# Side-chain swaps in an antibody Fv against a Psychrobacter transposase

Target, a Psychrobacter transposase (possibly a single domain of it): MTKKVRTYSDEFKAEAVKKIADNNGNISATAKQLGIAMQTLSNWQNKANQGKLVGTKQYDPELMSALEEVKRLKRQLKVAEEEREILNEEG

Starting Fv, with heavy (HC) and light (LC) chains each numbered sequentially: VH: EVKLQESGAELVKPGASVKLSCKASGYTFTYFLMDWVKQRPGQGLEWIGNIFPLILYTNYNEKFKNKATLTVDTSSSTAYMQLSSLTSDDSAVYYCARVGSGDGNHPYGVLAFWGQGTSVTVSS VL: DIVMTQSQKFMSTSVGDRVSITCKASQNVDEYLSWYQQKPGKSPKPLIYWASKRFTGVPDRFTGSRSGTDFTLTISNVQSEDLADYFCEQNLQSPRTFGAGTKLELK

A model of the two together, with the target as the first chain:
Amino acid sequence: MTKKVRTYSDEFKAEAVKKIADNNGNISATAKQLGIAMQTLSNWQNKANQGKLVGTKQYDPELMSALEEVKRLKRQLKVAEEEREILNEEG
Amino acid sequence: EVKLQESGAELVKPGASVKLSCKASGYTFTYFLMDWVKQRPGQGLEWIGNIFPLILYTNYNEKFKNKATLTVDTSSSTAYMQLSSLTSDDSAVYYCARVGSGDGNHPYGVLAFWGQGTSVTVSS
Amino acid sequence: DIVMTQSQKFMSTSVGDRVSITCKASQNVDEYLSWYQQKPGKSPKPLIYWASKRFTGVPDRFTGSRSGTDFTLTISNVQSEDLADYFCEQNLQSPRTFGAGTKLELK
């Protein structure tokens, strides 16, 4: 049994955060108007505050690219360490 | 502790402009809406507008959109309201107020934290 | 704009009494109504949010209730420090709007 996953465009999320301000900061009422869970809308605002929500002025694509590169380099290091262990084994 | 420190009382002439300040401390300034509210003597409160410093986004009560201009200086955690073309009807106490954080008993949308108010008197 | 009407401008009471202050919204505001207390020379102090929930530090003698668009702030066992102006406010719809206030006085 496959669980349905809701996906929302980056533009929708950015506009939803602006709508909170339009509605007096009332996240509960805004979530009801948009037909989404209040926790989902709250999470989007938190991401905007951290510069992680695409389409907001606080979004920092250079920061996000650097974080992805760090993740990639960490994976590569782990693989290289495992390959080094294999080569050191006799057998 | 959240603290909103407003600028001092103003005595101004009709037709002039005044810029009021609200210095915030005790929280991350850009994360929360800042609202401005007017109170004339012996009367209730009127909402002027809000500003979301994070995205530099403002909303105004239609009644005040040609009267008030809301800005922020994020480097000093200070919100400003400029009132233009002052008349005696603009004589009031003006409050800045921050919405709640959504933690505990302070839900988003509710004006949980208030400055002490700035008195503006427009002499005719 | 949603009009918030507090029909009683003044209410007289005595220490120890129970008093009810009313506020009527001109249209549905769901539960998004707050009550504030204001003493002379002071800024408003929030008391109640979401029609019936108390802010931290507010004594339990303050209670809020709702029937449709009619909202009531009830103060049981009134104390002398409760003598103040009381305002309601809705935040469902922009602009935020406030009642004109009810001043609670001693007899």

Every structure and binding effect here was predicted by computation, and none was measured.

## HC N50S/L56E

What HC N50S/L56E did, basically, was boost predicted binding. HC Asn50 had hydrogen-bonded to the backbone of target Ala21. The shorter serine lost that bond, as did the unchanged HC Asn59, and neither residue at HC 56 held a steady contact. These contacts did not explain the gain. The candidate became the parent sequence.

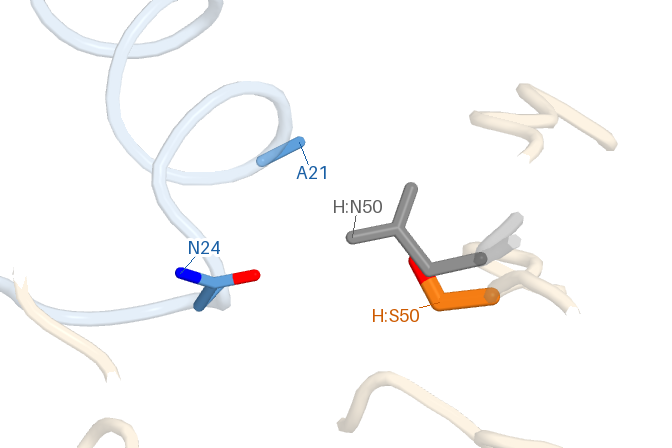
HC N50S with target Ala21 and Asn24, showing the old side chain in gray, the new in orange and the target in blue. Here and below, any dashes link polar atoms that lie close in one sampled model; only those that persist from model to model count as bonds in the text.

## HC Y57H/Y108H/LC Y32E

As a result of HC Y57H/Y108H/LC Y32E, much predicted affinity was lost. HC Tyr57 had rested on target Lys18, Ala21 and Asp22, hydrogen-bonding to the last, while HC Tyr108 lay against target Ile27. LC Tyr32 had covered target Asn26, Ser28 and Ala29. The candidate could not be placed reliably, perhaps because so much aromatic surface went at once.

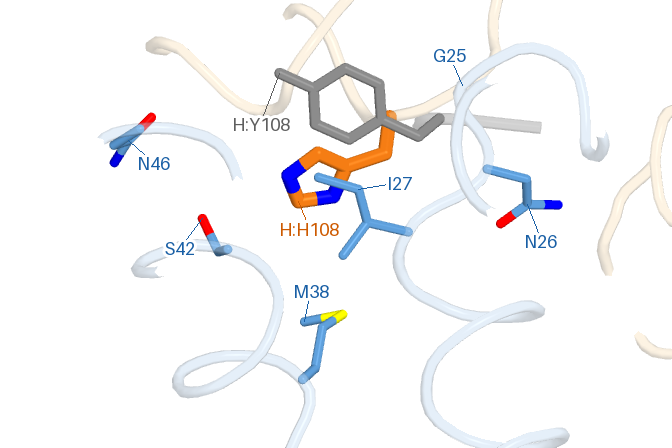
HC Y108H with target Gly25, Asn26, Ile27 and Met38.

## HC L54F/Y57N/LC N91S

With HC L54F/Y57N/LC N91S, predicted binding went down sharply. HC Leu54 had sat against target Asn49 and Gln58, and LC Asn91 had hydrogen-bonded to target Asn24 and Asn26. No dependable pose emerged. Asparagine probably could not cover the surface that HC Tyr57 had, though any of the swaps could have contributed.

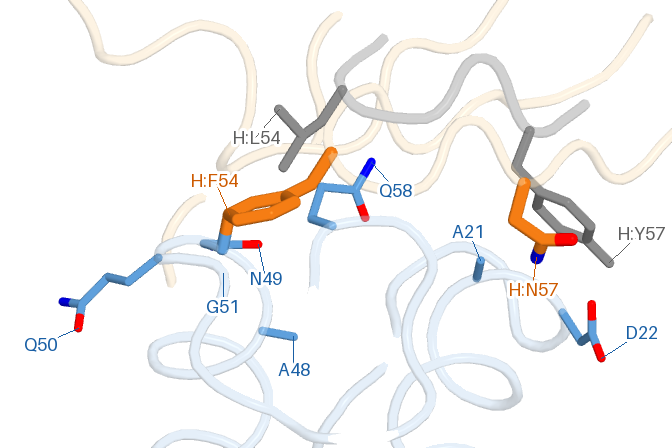
HC L54F/Y57N with target Ala21, Asp22, Asn49 and Gln58.

## HC Y31R/G109P

HC Y31R/G109P greatly weakened modelled binding and left the pose uncertain. HC Tyr31 had leaned on target Asn49, and HC Gly109 had shared a backbone hydrogen bond with target Gly25. Proline lacks an amide hydrogen and restricts the backbone, making it a plausible culprit, although the arginine was not tested alone.

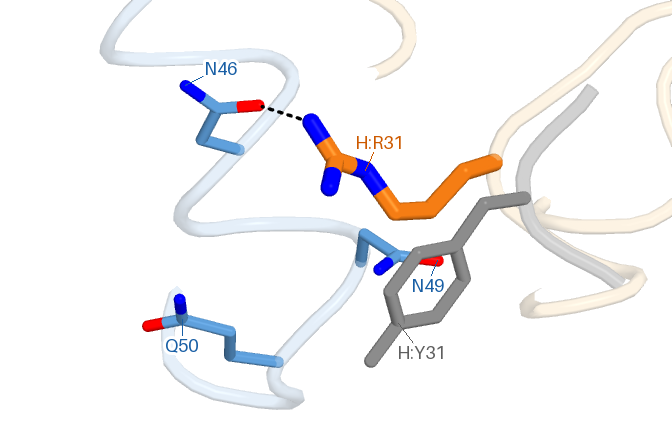
HC Y31R with target Asn46, Asn49 and Gln50.

## HC G102L/Y108H/LC L92I

HC G102L/Y108H/LC L92I was a predicted improvement on the parent sequence. Where glycine had made no lasting contact, HC Leu102 reached target Ile27 and Ser42. HC His108 kept the contact with Ile27, hydrogen-bonded to its backbone and also met target Ser28. LC Leu92 had only grazed the target, whereas the isoleucine's backbone bonded to target Asn23.

Better coverage of the hydrophobic Ile27 probably helped, though no swap was isolated. All were carried forward.

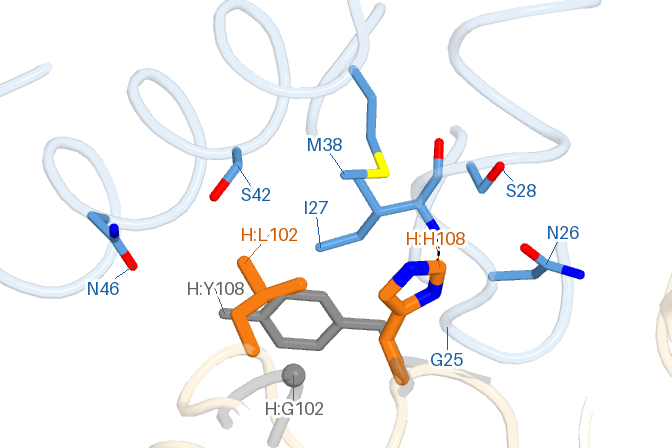
HC G102L/Y108H with target Ile27, Ser28 and Ser42.

## HC L102F/LC N91Y

In the HC L102F/LC N91Y candidate, predicted recognition of the target was poorer. HC Phe102 stayed on target Ile27 but traded Ser42 for Gln45. LC Tyr91 kept the backbone bonds to target Asn24 and Asn26, yet lost the asparagine's side-chain bond to Asn26 and its packing against Asn24. The rings may have fitted less well than the smaller side chains.

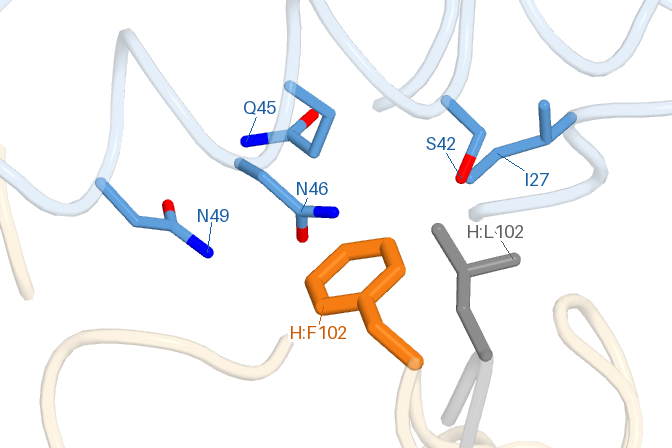
HC L102F with target Ile27, Ser42 and Gln45.

## HC Y31N/L33I/S50N/E56Y

What HC Y31N/L33I/S50N/E56Y did was raise predicted affinity. HC Asn31 and Ile33 kept their predecessors' contacts with target Asn49 and Ala21, respectively. The restored HC Asn50 regained its bond to the Ala21 backbone, while HC Tyr56 made no steady contact.

Nearby, HC Phe52 settled against target Ala21 and Gln45, and HC Leu54 reached target Ala48. HC Ile55 let go of target Lys57, and HC Asn59 lost a bond to the target's Asp22 backbone. A snugger fit around Ala21 may have outweighed those losses. This became the parent sequence.

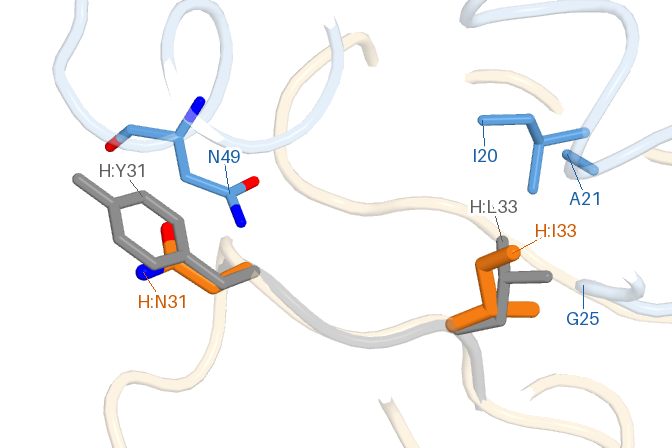
HC Y31N/L33I with target Ala21 and Asn49, the old binder laid onto the new pose.

## HC L54I/Y57F

As a result of HC L54I/Y57F, predicted affinity fell. HC Ile54 kept target Asn49 but exchanged Ala48 for Gln58. HC Phe57 still covered target Lys18 and Ala21 but, lacking a hydroxyl, lost the bond to Asp22. New contacts from HC Ile55 to target Val17 and HC Asn59 to target Asp22 apparently did not compensate.

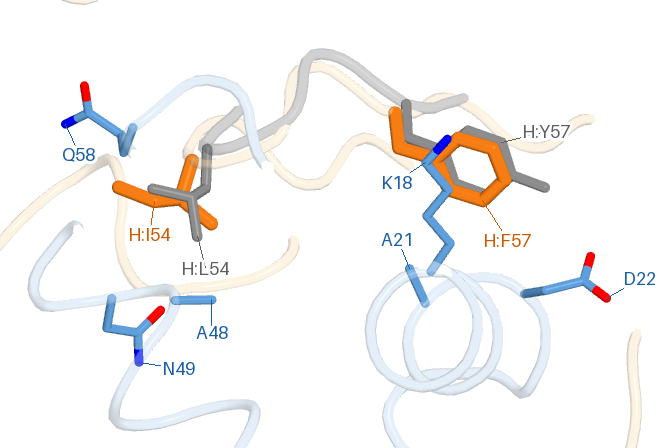
HC L54I/Y57F with target Lys18, Ala21, Asp22, Asn49 and Gln58.

## HC L54F/Y56F/LC N91T/R96Q

With HC L54F/Y56F/LC N91T/R96Q, predicted binding dropped steeply, and no reliable pose was found. HC Leu54 had rested on target Ala48 and Asn49, while HC Tyr56 had no steady partner. LC Asn91 and Arg96 had both gripped target Asn24, the arginine by bonding to its backbone. Shortening both may have loosened the hold on that loop.

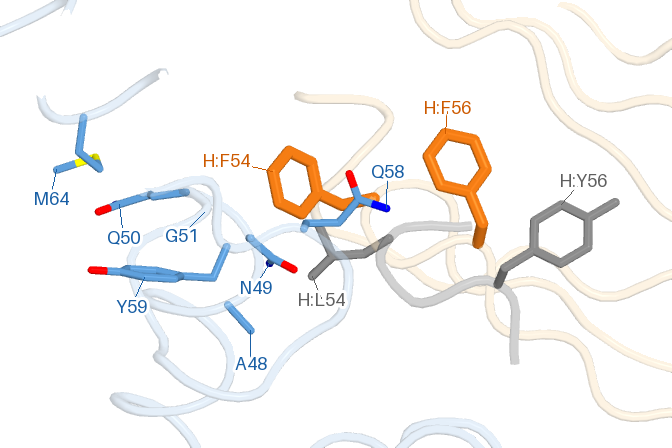
HC L54F/Y56F with target Ala48, Asn49, Gln58 and Tyr59.

## HC Y56L/LC D30L

HC Y56L/LC D30L severely weakened predicted binding. HC 56 again made no lasting contact. LC Asp30 had formed a salt bridge with target Lys32, which leucine cannot do. The Fv adopted a different pose, with LC Leu30 against target Glu11 and Val54, suggesting that the charge pair had helped to orient it.

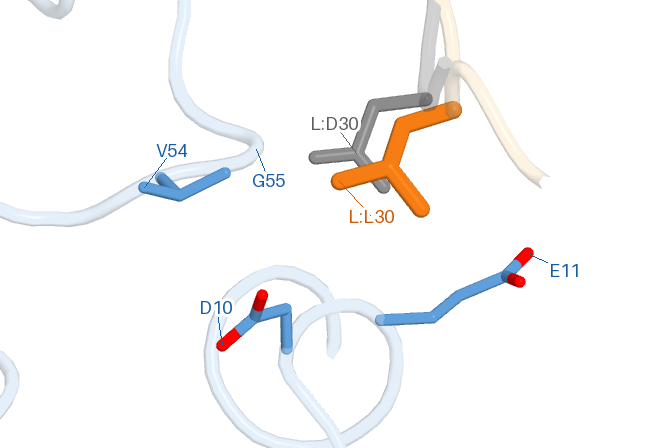
LC D30L with target Glu11 and Val54, the old binder laid onto the new pose.

## HC I33S/L54I/Y57P/LC I92T

HC I33S/L54I/Y57P/LC I92T was a large predicted regression from the parent sequence, with no trustworthy pose. HC Ile33 and Tyr57 had both covered target Ala21, and serine and proline probably left it poorly enclosed. The candidate also altered HC Leu54, beside target Ala48, and LC Ile92, which by then only brushed the target.

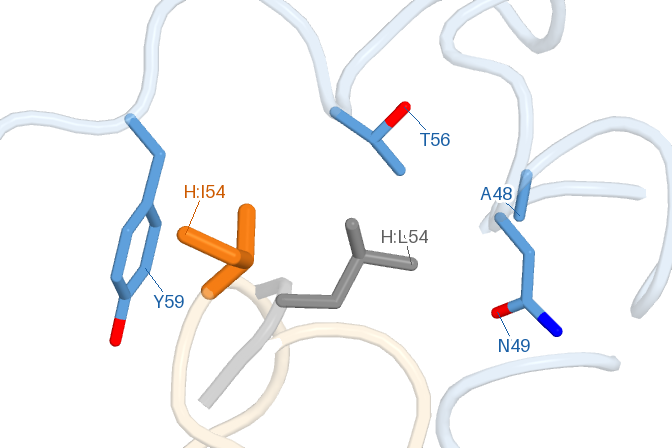
HC L54I with target Ala48 and Asn49, the candidate laid onto the earlier design's pose.

## HC N31D/I55Y/L102E

In the HC N31D/I55Y/L102E candidate, modelled recognition was poorer. HC Asp31 stayed on target Asn49, and HC Tyr55 kept target Thr56 while trading Lys18 for Val17. HC Glu102 lost the leucine's contacts with target Ile27 and Ser42, plausibly because a charge suits that greasy spot poorly.

HC Pro107 gained backbone bonds to target Ile27 and Ser28 and contact with Met38. However, HC His108 lost its Ile27 bond and Asn26 contact, and HC Phe52 left target Gln45.

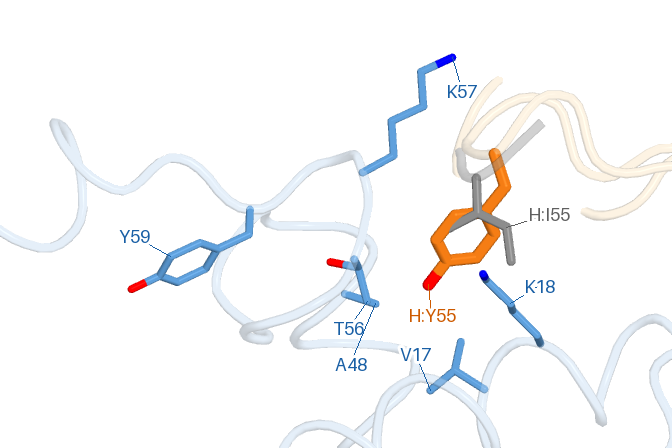
HC I55Y with target Val17, Lys18 and Thr56.

## HC N59L/V99H

What HC N59L/V99H did was cut predicted binding drastically, leaving the pose unresolved. HC Asn59 had hydrogen-bonded to the target's Ala21 backbone, which a leucine side chain cannot do. HC Val99 had lain at the fringe of target Asn24 and Gly25, where histidine may have been too bulky.

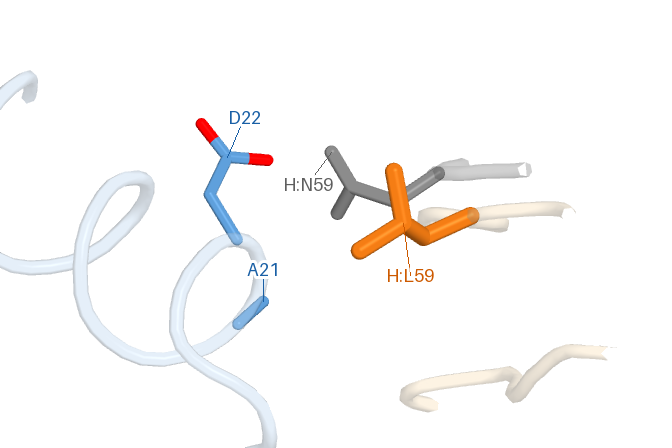
HC N59L with target Ala21 and Asp22.

## HC N31T/N59R/LC R96Q

As a result of HC N31T/N59R/LC R96Q, predicted affinity fell far, and the Fv found no convincing placement. HC Asn31 had touched target Asn49, while HC Asn59 and LC Arg96 had bonded to the backbones of target Ala21 and Asn24. The replacements could also donate hydrogen bonds, so their different reach may have mattered.

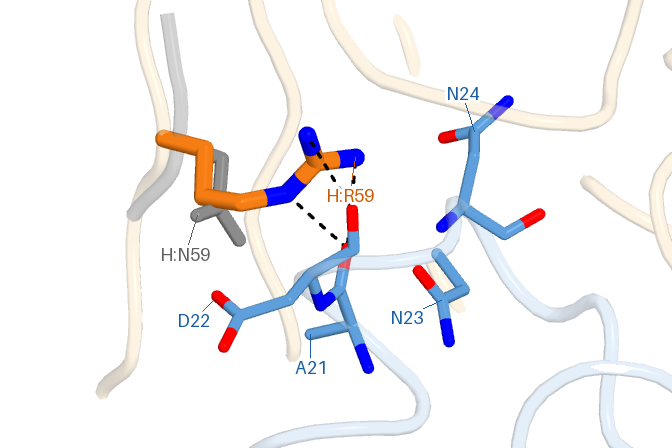
HC N59R with target Ala21, Asp22, Asn23 and Asn24.

## HC L54I/Y57W/LC Y32T

With HC L54I/Y57W/LC Y32T, predicted binding went down heavily. HC Ile54 again exchanged target Ala48 for Gln58. HC Trp57 kept target Lys18 and the Asp22 bond but no longer covered Ala21. LC Thr32 merely skimmed target Asn26, losing the tyrosine's packing and hydrogen bond at Ser28. These losses probably outweighed new contacts from HC Ile55 to target Val17 and HC Asn59 to target Asp22.

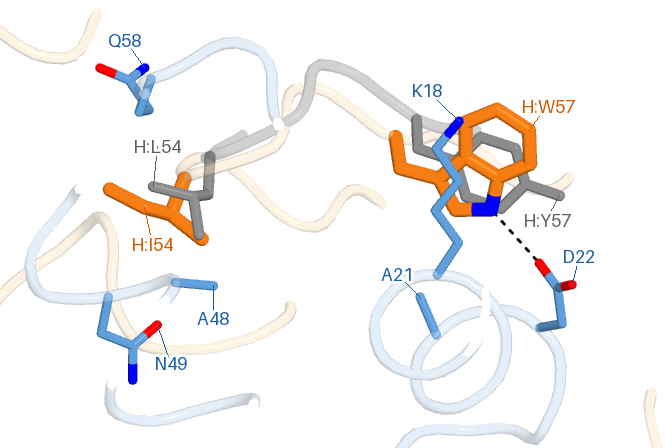
HC L54I/Y57W with target Lys18, Ala21, Asp22 and Asn49.

## The resulting design

The best design came from the HC Y31N/L33I/S50N/E56Y candidate and differed from the start by HC Y31N/L33I/L56Y/G102L/Y108H/LC L92I. It was predicted to bind far better than the start, with moderate confidence in its interface.

Final sequence: VH: EVKLQESGAELVKPGASVKLSCKASGYTFTNFIMDWVKQRPGQGLEWIGNIFPLIYYTNYNEKFKNKATLTVDTSSSTAYMQLSSLTSDDSAVYYCARVGSLDGNHPHGVLAFWGQGTSVTVSS VL: DIVMTQSQKFMSTSVGDRVSITCKASQNVDEYLSWYQQKPGKSPKPLIYWASKRFTGVPDRFTGSRSGTDFTLTISNVQSEDLADYFCEQNIQSPRTFGAGTKLELK

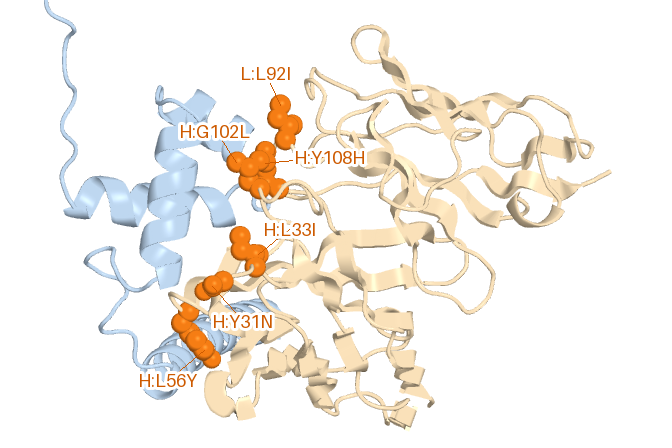
The final complex, with the target pale blue, the binder pale orange and side chains that differ from the start as orange spheres.

## What this target wants

The predictions favored enclosing target Ala21 with hydrophobic HC Ile33, Phe52 and Tyr57, with HC Asn50 and Asn59 bonding to its backbone. Tyrosine at HC 57 both covered Ala21 and bonded to target Asp22, whereas phenylalanine and tryptophan each managed only one job. Leucine suited HC 54, against target Ala48 and Asn49.

Along the target's Asn24–Ser28 stretch, they favored hydrogen bonds from HC Gly109 and LC Tyr32, Asn91, Gln93 and Arg96, with HC Leu102 and His108 covering Ile27. An acidic LC 30 complemented target Lys32.

They disfavored replacing HC Tyr57, Leu54 or Asn59, or LC Asp30, Tyr32, Asn91 or Arg96. Proline at HC 109 and an acid or aromatic ring at HC 102 also appeared only in poorer candidates. Because every candidate combined swaps, these single-position preferences remained inferences.